# Nanobody mutations against a Pseudomonas glycoside hydrolase

The target is a glycoside hydrolase family 16 protein from Pseudomonas.

Target sequence: MTIKTLSLSLCVVSMSAAAGGFSSEPLINIDFSLGDRLDKMVWSRTTGVTANTEVFYTGDDKNIIYQNGELILEARRERISNPKFGQQKFGALQNIKFRDVSSVSIASADYFTYGKFEVVADIPDSKGLQPAIWLQGENKNQYGEIDIVEAKGDKSVGVRFATVHAGSSVKDLQRRSSHLNVGGGFHKYTAEWTPDQIKIFYDDNLILVAPGELGVTGGRAPLRQPMQLKINLGGGSRWVGPIDLDSLPQRMRIQSIKVWSYLSGAAK

Starting nanobody, numbered sequentially along the chain: QVQLQESGGGLVQPGGSLRLSCAASGTDIKKSEMGWYRQAPGKERELVASILTNGYTIYAESVEGRFTISRDNVKNTLYLQMNSLKPEDTAMYYCRDFRYDSWGQGTQVTVSS

In silico complex, binder last:
């Protein structure tokens, strides 16, 4: 059996200053093991129900815990009434009376176009949960999404999934995806996002390369727009199946969040 | 769309001061992390200072205590106050909007006796 691996991953370095690269110092450096907290930058919280999960995302501190040098995002078994129930202005969300799981979704208030995004996390493999660390595009007239890492509950224990979505809308998407079994415990999840490509690494192993022009159409470039960093512990989607209430509480643990800025070759 | 125009550079003696300005149009700088970079000949472009949307500031070690980043959200203008200038501060200084990955053309600062 002959394994032929042709890798040219190291040859791009020869033009890094002219062709672009990442800053030597992080623009954002939150290290919870050093006592840092999320307030080193501004984060928003999703509150309430969403159509694609079985959780109620909370806006209070019960689902965010600082302990032992970690940020802990916790999904909890508890019944929460949906305040949007019966209110026509919320569309389909008005039909949800309650949720039996509370959880948390945070998003950076600062947006970035390009960068290196690194999160060190221990992601749970719990039945029906779908933890995610991802980037979402700002513009409403196109759709761009970089899923740095997701897990599929207990259906693929230890397996971590990366996906890049790009298109004119959520109904017209091109995708690139990959996965790697990293096992349990803390791992380093990294996206390197440049105008030319998106690379995703798990523990410094390159697992996905997506072209920067993915989904380009009609003057739109879904992966060349401002994006915000999002971290959430959802679940109960079609992909992962129902949440096992008897397994709760479950935790996503984060040691650090780092962002390096992209530097184009325009410095000449 | 986004346009950034730097001004305020020039020739100054060691120990002197300069204030750089970056006038922005096509964007609302209060909604972006903004920054100043510099590049000396033959060197990599480096971050000098940045300011987050919540007003937090970040400085390179080499300029901390000497430089101050600020902004005027009404005038839509970013500033860099540079005090106690040294010859090693000689560089082209660039304004950046991190939200849109936009740069100005730069303004030259030369610190020389």
């Amino acid at each position: 059996m002959t394994i032929k691996t042709l890798s040219l991953s190291l040859c791009v370095v020869s033009m890094s200053a002219a062709a672009g690269g990442f800053s030597s110092e992080p623009l954002i450096n939150i290290d919870f093991s050093l006592g840092d907290r999320l307030d080193k930058m501004v984060w928003s919280r999703t509150t309430g129900v969403t159509a694609n999960t079985e959780v109620f995302y909370t806006g209070d501190d019960k689902n965010i815990i600082y302990q032992n040098g970690e940020l802990i995002l916790e999904a909890r078994r508890e019944r929460i009434s949906n305040p949007k129930f019966g209110q026509q202005k919320f569309g389909a969300l008005q039909n949800i009376k309650f949720r039996d799981v509370s959880s948390v979704s945070i998003a950076s208030a600062d947006y970035f176009t390009y960068g290196k995004f690194e999160v060190v996390a221990d992601i749970p493999d719990s039945k029906g949960l779908q933890p995610a660390i991802w980037l979402q595009g700002e513009n409403k007239n196109q759709y761009g999404e970089i899923d740095i890492v997701e897990a599929k509950g207990d259906k693929s224990v230890g397996v971590r999934f990366a996906t890049v979505h790009a298109g004119s809308s959520v109904k017209d998407l091109q995708r690139r995806s990959s996965h790697l079994n990293v096992g349990g415990g803390f791992h380093k999840y990294t996206a390197e996002w440049t105008p030319d490509q998106i690379k995703i690494f798990y523990d410094d192993n390159l697992i996905l390369v997506a072209p920067g022009e993915l989904g380009v159409t009609g003057g739109r470039a879904p992966l060349r727009q401002p994006m915000q960093l999002k971290i959430n512990l959802g679940g109960g989607s079609r992909w992962v199946g129902p949440i096992d209430l008897d397994s709760l509480p479950q935790r996503m643990r984060i040691q650090s969040i780092k962002v390096w800025s992209y530097l184009s070759g325009a410095a000449k | 769309q986004v346009q950034l125009q730097e001004s305020g550079g020039g020739l100054v003696q060691p120990g002197g001061s300069l204030r750089l300005s970056c006038a922005a149009s096509g964007t609302d700088i209060k909604k972006s992390e903004m920054g100043w970079y510099r590049q000396a000949p033959g060197k990599e472009r480096e971050l000098v200072a940045s300011i987050l949307t919540n007003g937090y500031t970040i400085y390179a070690e080499s300029v901390e205590g000497r430089f101050t980043i600020s902004r005027d959200n009404v005038k839509n203008t970013l500033y860099l106050q540079m005090n106690s200038l040294k010859p090693e501060d000689t560089a082209m200084y660039y304004c950046r909007d991190f939200r849109y990955d936009s740069w100005g053309q730069g303004t030259q600062v030369t610190v020389s006796s």

All structures and binding outcomes here are model predictions, and none was measured experimentally.

## CDR3 beside target T113

Trial 1 made the mutation F98Q in the nanobody's CDR3. F98 had packed against target L27 and S261 and shared a main-chain hydrogen bond with T113. Computed binding went up sharply, and the mutant became the working design.

Q98 kept the main-chain bond, packed against target L27 and F112, and added hydrogen bonds to the backbone of T113 and Y114. Those bonds, which a phenyl ring cannot make, were the likely source of the gain. Elsewhere, nanobody I58 reached target L27 and nanobody E33 no longer lay close to the like charge of target D110, while a few other contacts lapsed.

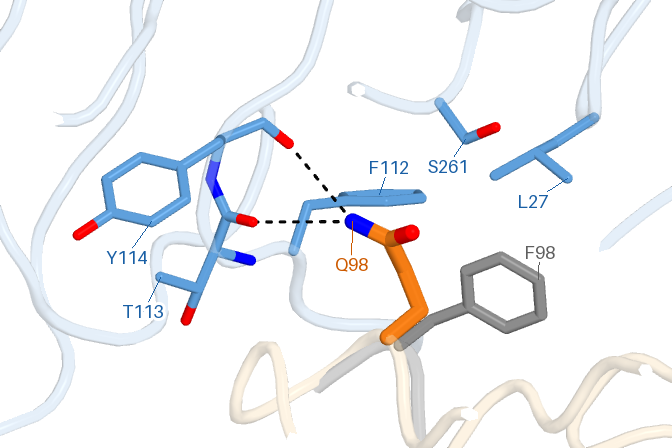
F98Q with target L27, F112, T113, Y114 and S261, showing the old side chain in gray, the new one in orange and target residues in blue. Here and below, any dashes link polar atoms that lie close in one sampled model; the description keeps to bonds found in a majority of the models.

Trial 2 tested D101Q, at a CDR3 aspartate that rested against target T113 and Y114. The predicted effect was strongly negative, so D101 stayed. The model could not place the mutant on the target with confidence, leaving no contacts to interpret. Glutamine is longer than aspartate and uncharged, and either difference could have mattered.

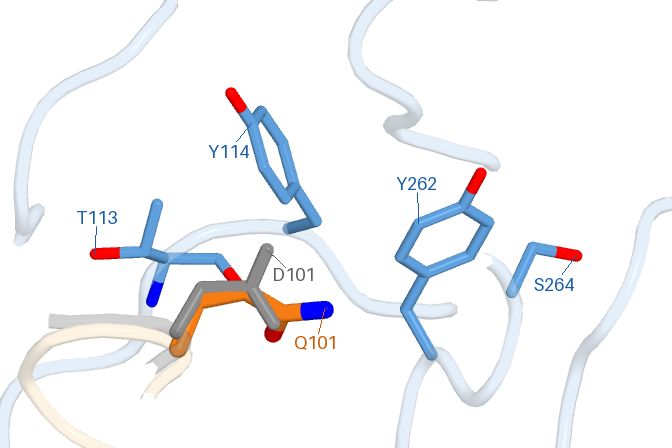
D101Q with target T113, Y114, Y262 and S264.

## CDR1 and CDR2 beside target L27

Trial 3 reversed a charge in CDR1 with E33K. The glutamate had lain against L27, a hydrophobic residue on a target strand. The mutant came out far behind in the prediction and was dropped. No reliable binding arrangement emerged. Target D110 might have seemed a partner for lysine, but a positive charge was probably poorly suited to a spot against leucine.

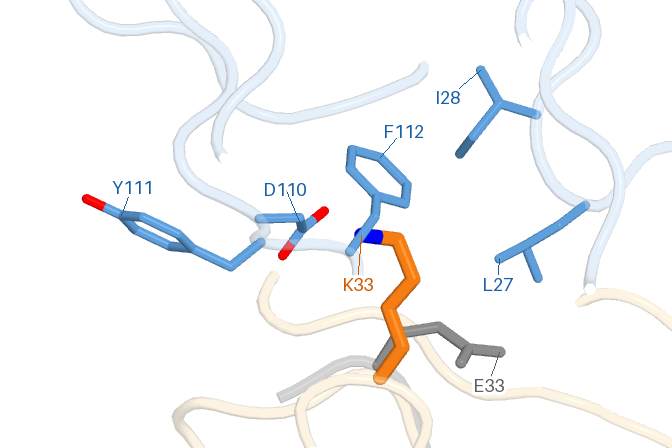
E33K with target L27, I28, D110 and F112.

In trial 4, S50D placed an acid in CDR2, where the serine only grazed target L27. This variant was expected to be a much weaker binder, and S50 was retained. The modelled complex was too uncertain to inspect, though a carboxylate beside a leucine could lose contact with water without gaining a partner.

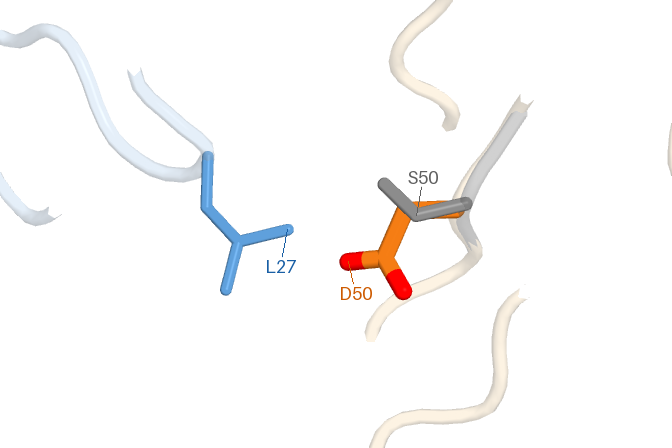
S50D with target L27.

Trial 5 returned to the CDR1 glutamate lying against target L27, with E33L. The mutant outperformed the working design in silico by a wide margin and replaced it, carrying F98Q and E33L forward together.

L33 packed against both L27 and F112 of the target. Since leucine fared much better in the predictions than either glutamate or lysine, the position appeared to need a nonpolar side chain that could cover these two hydrophobic residues.

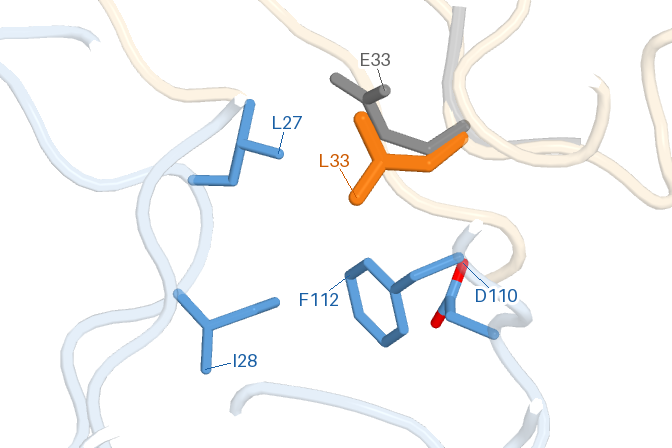
E33L with target L27, I28, D110 and F112.

## Around target Y114 and I28

Trial 6 introduced D101Y in place of the CDR3 aspartate touching target T113 and Y114. Computed binding went down, and the mutation was discarded.

Y101 kept both contacts, added packing against target Y262, and hydrogen-bonded to the backbone of S264 and G265. However, nanobody Q98 lost a hydrogen bond to the target T113 backbone, and nanobody L47 and I58 lost contact with target E25 and L27, respectively. The larger side chain may have gained its own contacts by shifting its neighbours away from theirs.

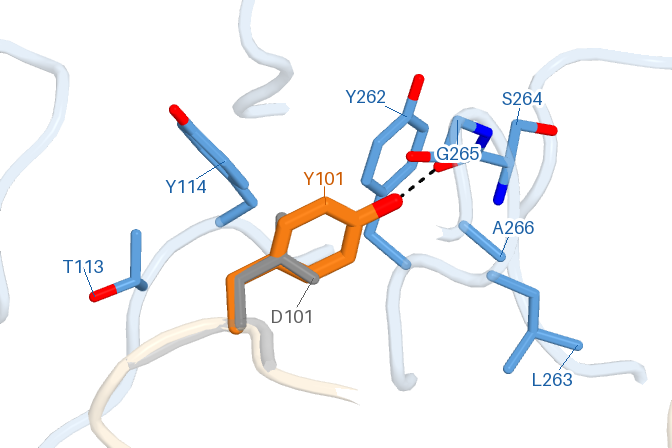
D101Y with target T113, Y114, Y262, S264 and G265.

Trial 7 tried Q98R. The CDR3 glutamine had packed against target L27 and F112 while bonding to the backbone of T113 and Y114. The predicted effect was large and negative, so Q98 remained.

R98 kept the main-chain bond to T113 and the bond to Y114, but lost the side-chain bond to T113 and both packing contacts. Arginine can donate hydrogen bonds, yet it was probably too long or too highly charged for this partly hydrophobic site.

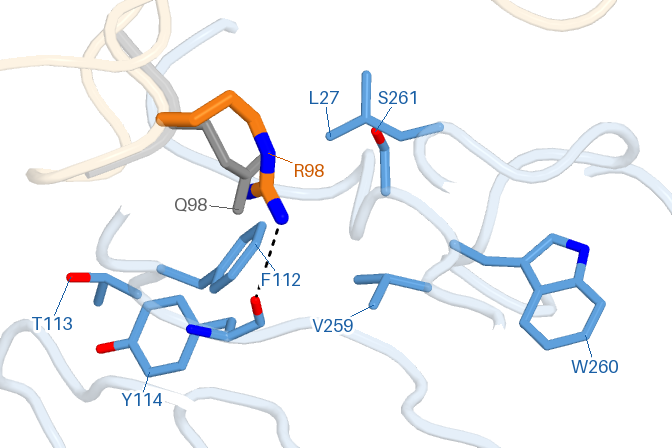
Q98R with target L27, F112, T113 and Y114.

Trial 8 made L52Y in CDR2, where leucine touched target I28, M41 and D110. The mutant finished about level in the prediction and was not adopted.

Y52 still packed against I28 and M41, exchanged the D110 contact for one with K40, and hydrogen-bonded to the target L27 backbone. Nanobody L47 lost its contact with target E25. The site seemed to have room for a ring without rewarding it.

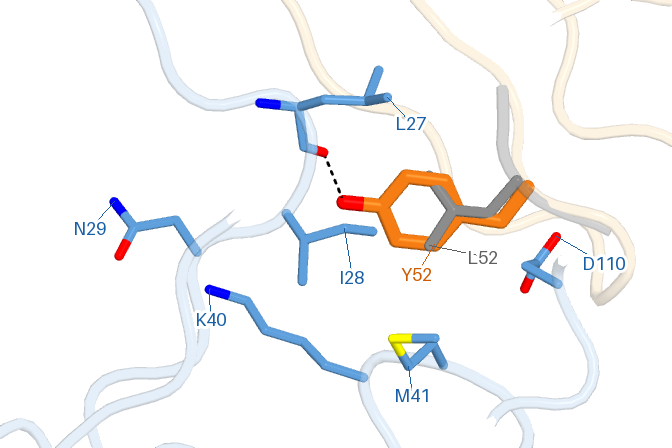
L52Y with target L27, I28, K40, M41 and D110.

Trial 9 tested Q98Y, again replacing the glutamine that contacted target L27, F112, T113 and Y114. The variant underperformed in silico, and the working design stood.

Y98 behaved much like the original phenylalanine, packing against L27 and S261 and keeping only the main-chain bond to T113. Nanobody L47 left target E25 and L27, while framework residues Q39 and R45 gained contacts at the target's C-terminal end. These apparently could not make up for the lost contacts, notably glutamine's side-chain hydrogen bonds.

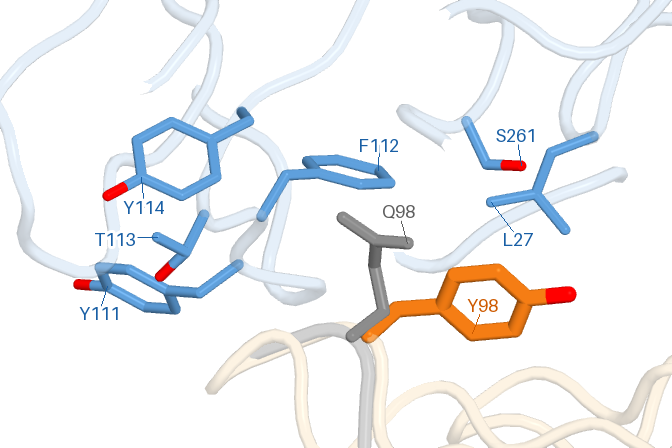
Q98Y with target L27, F112, T113, Y114 and S261.

## CDR3 facing target E138

Trial 10 made R99I. This CDR3 arginine had packed against target Y111 and P226, bonded to T113 through its own backbone, and formed a salt bridge with E138. Computed binding fell steeply, and R99 was kept. The model found no convincing placement for the mutant. Isoleucine cannot form the salt bridge, and its branching close to the backbone may also have disturbed the loop.

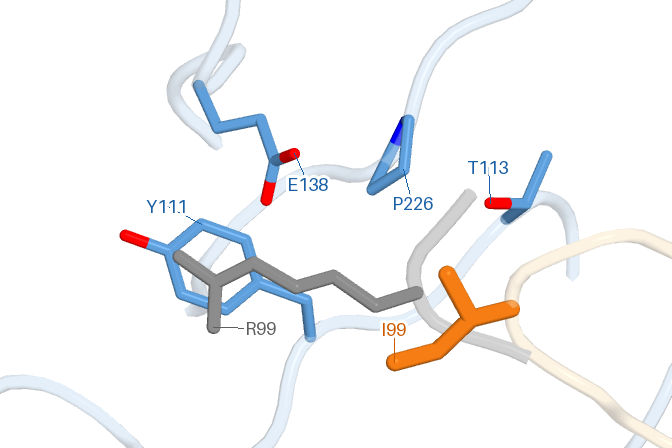
R99I with target Y111, T113, E138 and P226.

Trial 11 replaced the same arginine, the partner of target E138, through R99K. Predicted binding was essentially unchanged, so the working design kept arginine.

K99 preserved the salt bridge, the packing against target Y111 and P226, and backbone hydrogen bonding with T113. This suggested that a long aliphatic stem with a positive tip was sufficient, whichever amino acid supplied it.

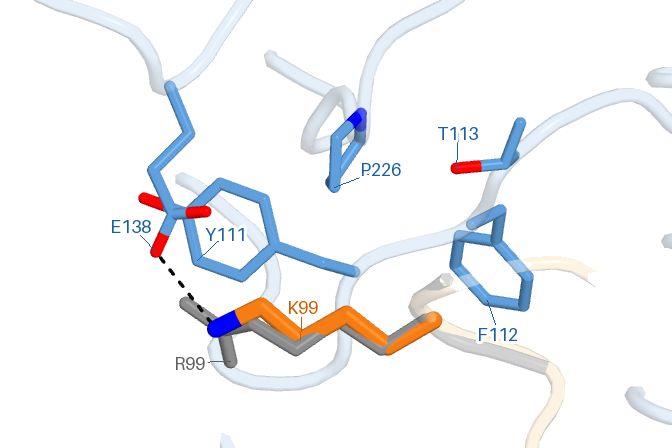
R99K with target Y111, T113, E138 and P226.

## CDR2 and the adjoining CDR3 surface

Trial 12 introduced N54I at a CDR2 asparagine resting on M41 and V42 in a target loop. The mutant came out behind in the prediction and was set aside.

I54 touched the same two residues, so the contacts did not explain the decline. Asparagine adopts turn conformations that are difficult for isoleucine, and the cost may have arisen within CDR2 itself.

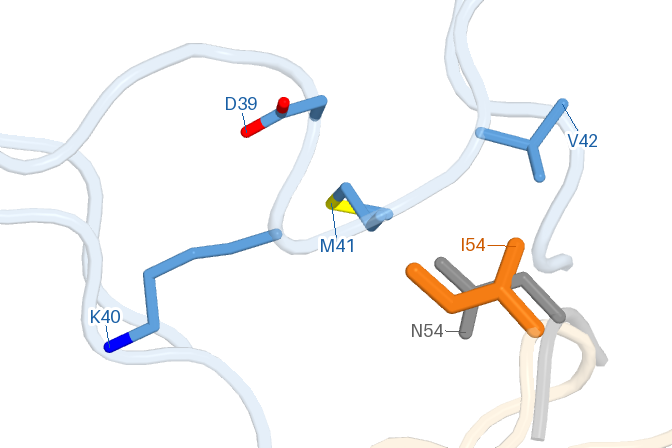
N54I with target K40, M41 and V42.

Trial 13 repeated S50D, now in the design containing L33. The serine still made only marginal contact with target L27. The mutant was expected to be a weaker binder and was not carried forward.

This time the complex could be inspected: D50 just brushed L27, and nanobody L47 lost contact with target E25. That contact had also vanished with L52Y at no clear predicted cost, so an unpaired charge beside L27 was the more plausible explanation in both backgrounds.

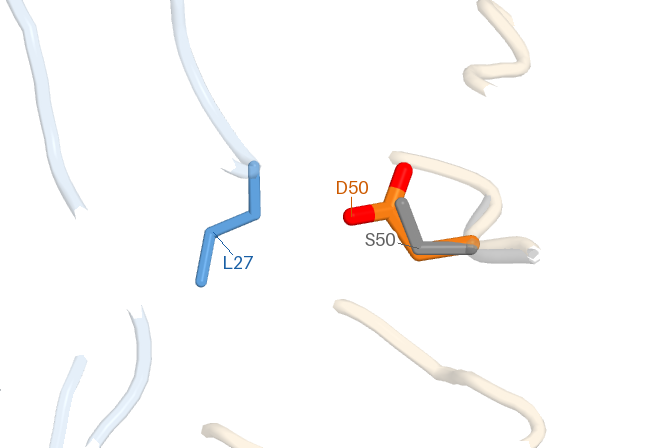
S50D with target L27, in the design containing L33.

In trial 14, Y56F removed the hydroxyl from a CDR2 tyrosine that lay against target K40. The predicted effect was neutral, and Y56 stayed. F56 made the same contact, suggesting that the ring provided the packing and the hydroxyl contributed little.

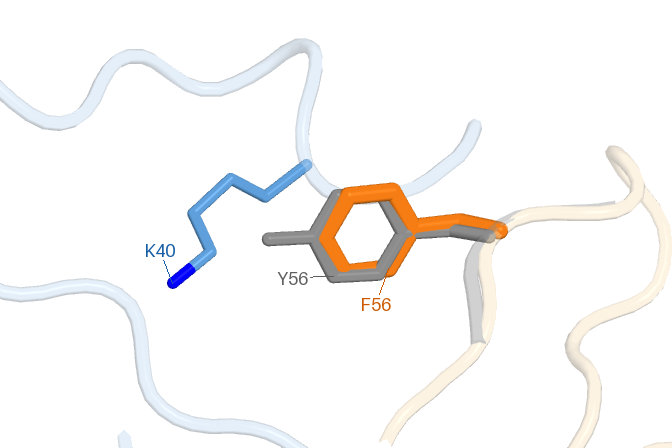
Y56F with target K40.

Trial 15 tested R99L at the CDR3 arginine that bridged to target E138 and packed against Y111 and P226. The variant badly underperformed in silico and was rejected.

L99 kept that packing and the backbone bond to T113, but the salt bridge was gone. Nanobody L47, I58 and Y100 also lost contacts. With lysine tolerated and both isoleucine and leucine strongly disfavored in the predictions, the positive charge was probably the essential feature.

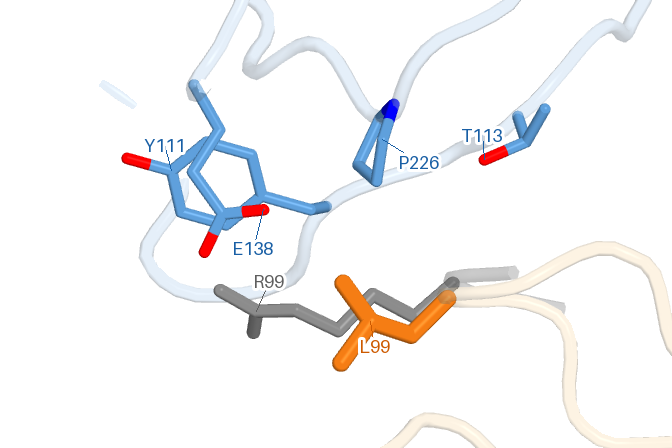
R99L with target Y111, T113, E138 and P226.

Trial 16 made L52S, shortening the CDR2 leucine that touched target I28, M41 and D110. Computed binding stayed about the same, and L52 was retained.

S52 made only a glancing contact with D110, while nanobody Y56 gained a hydrogen bond to target K40. That bond may have offset the lost packing. Since tyrosine was also tolerated at position 52, its packing may simply have contributed little.

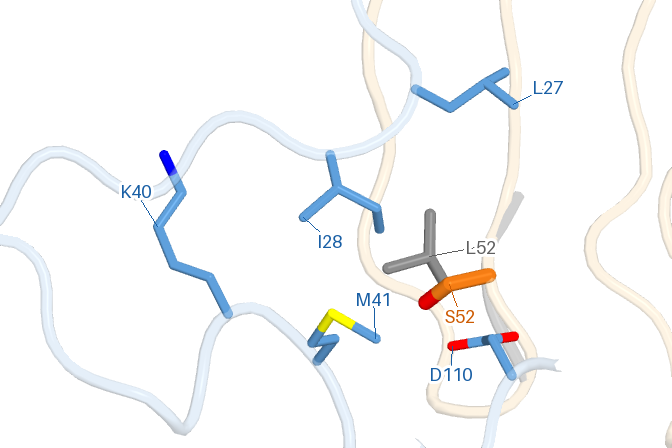
L52S with target I28, K40, M41 and D110.

## The interface as a whole

The best design combined F98Q and E33L. It was expected to be a much stronger binder than the starting nanobody, and its interface was modelled with confidence.

Final sequence: QVQLQESGGGLVQPGGSLRLSCAASGTDIKKSLMGWYRQAPGKERELVASILTNGYTIYAESVEGRFTISRDNVKNTLYLQMNSLKPEDTAMYYCRDQRYDSWGQGTQVTVSS

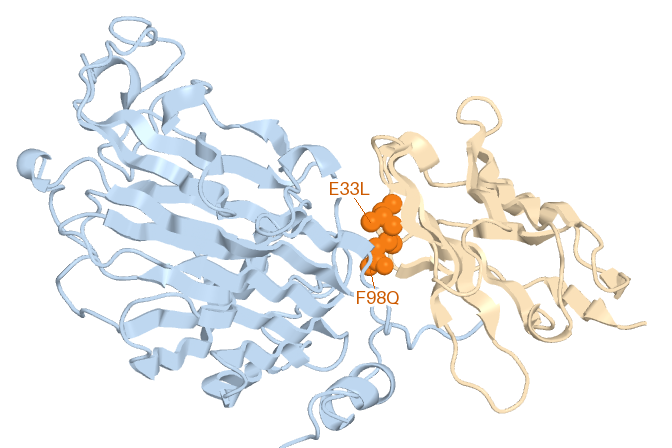
The final complex, with the target in pale blue, the nanobody in pale orange and the side chains of the E33L and F98Q mutations as orange spheres.

The predictions favored three features above all. Nanobody position 33 needed a nonpolar side chain, such as leucine, against target L27 and F112. Position 98 was best served by glutamine, which packed on that same pair while hydrogen-bonding to the backbone of T113 and Y114. Position 99 needed arginine or lysine to lie along target Y111 and P226 and pair with E138.

Other contacts persisted but were never mutated, so their importance remained untested. These included nanobody T53 with target D110, Y37 with S261, R96 with Y262, and W103 with L263. Nanobody position 52 accepted leucine, tyrosine or serine, and position 56 accepted tyrosine or phenylalanine, with little predicted difference.

The predictions argued against a charge at nanobody position 33, aspartate at 50, an aromatic ring or arginine at 98, and a purely hydrophobic side chain at 99. They also favored keeping N54 over isoleucine, and D101 over glutamine or tyrosine, even though that tyrosine touched more of the target.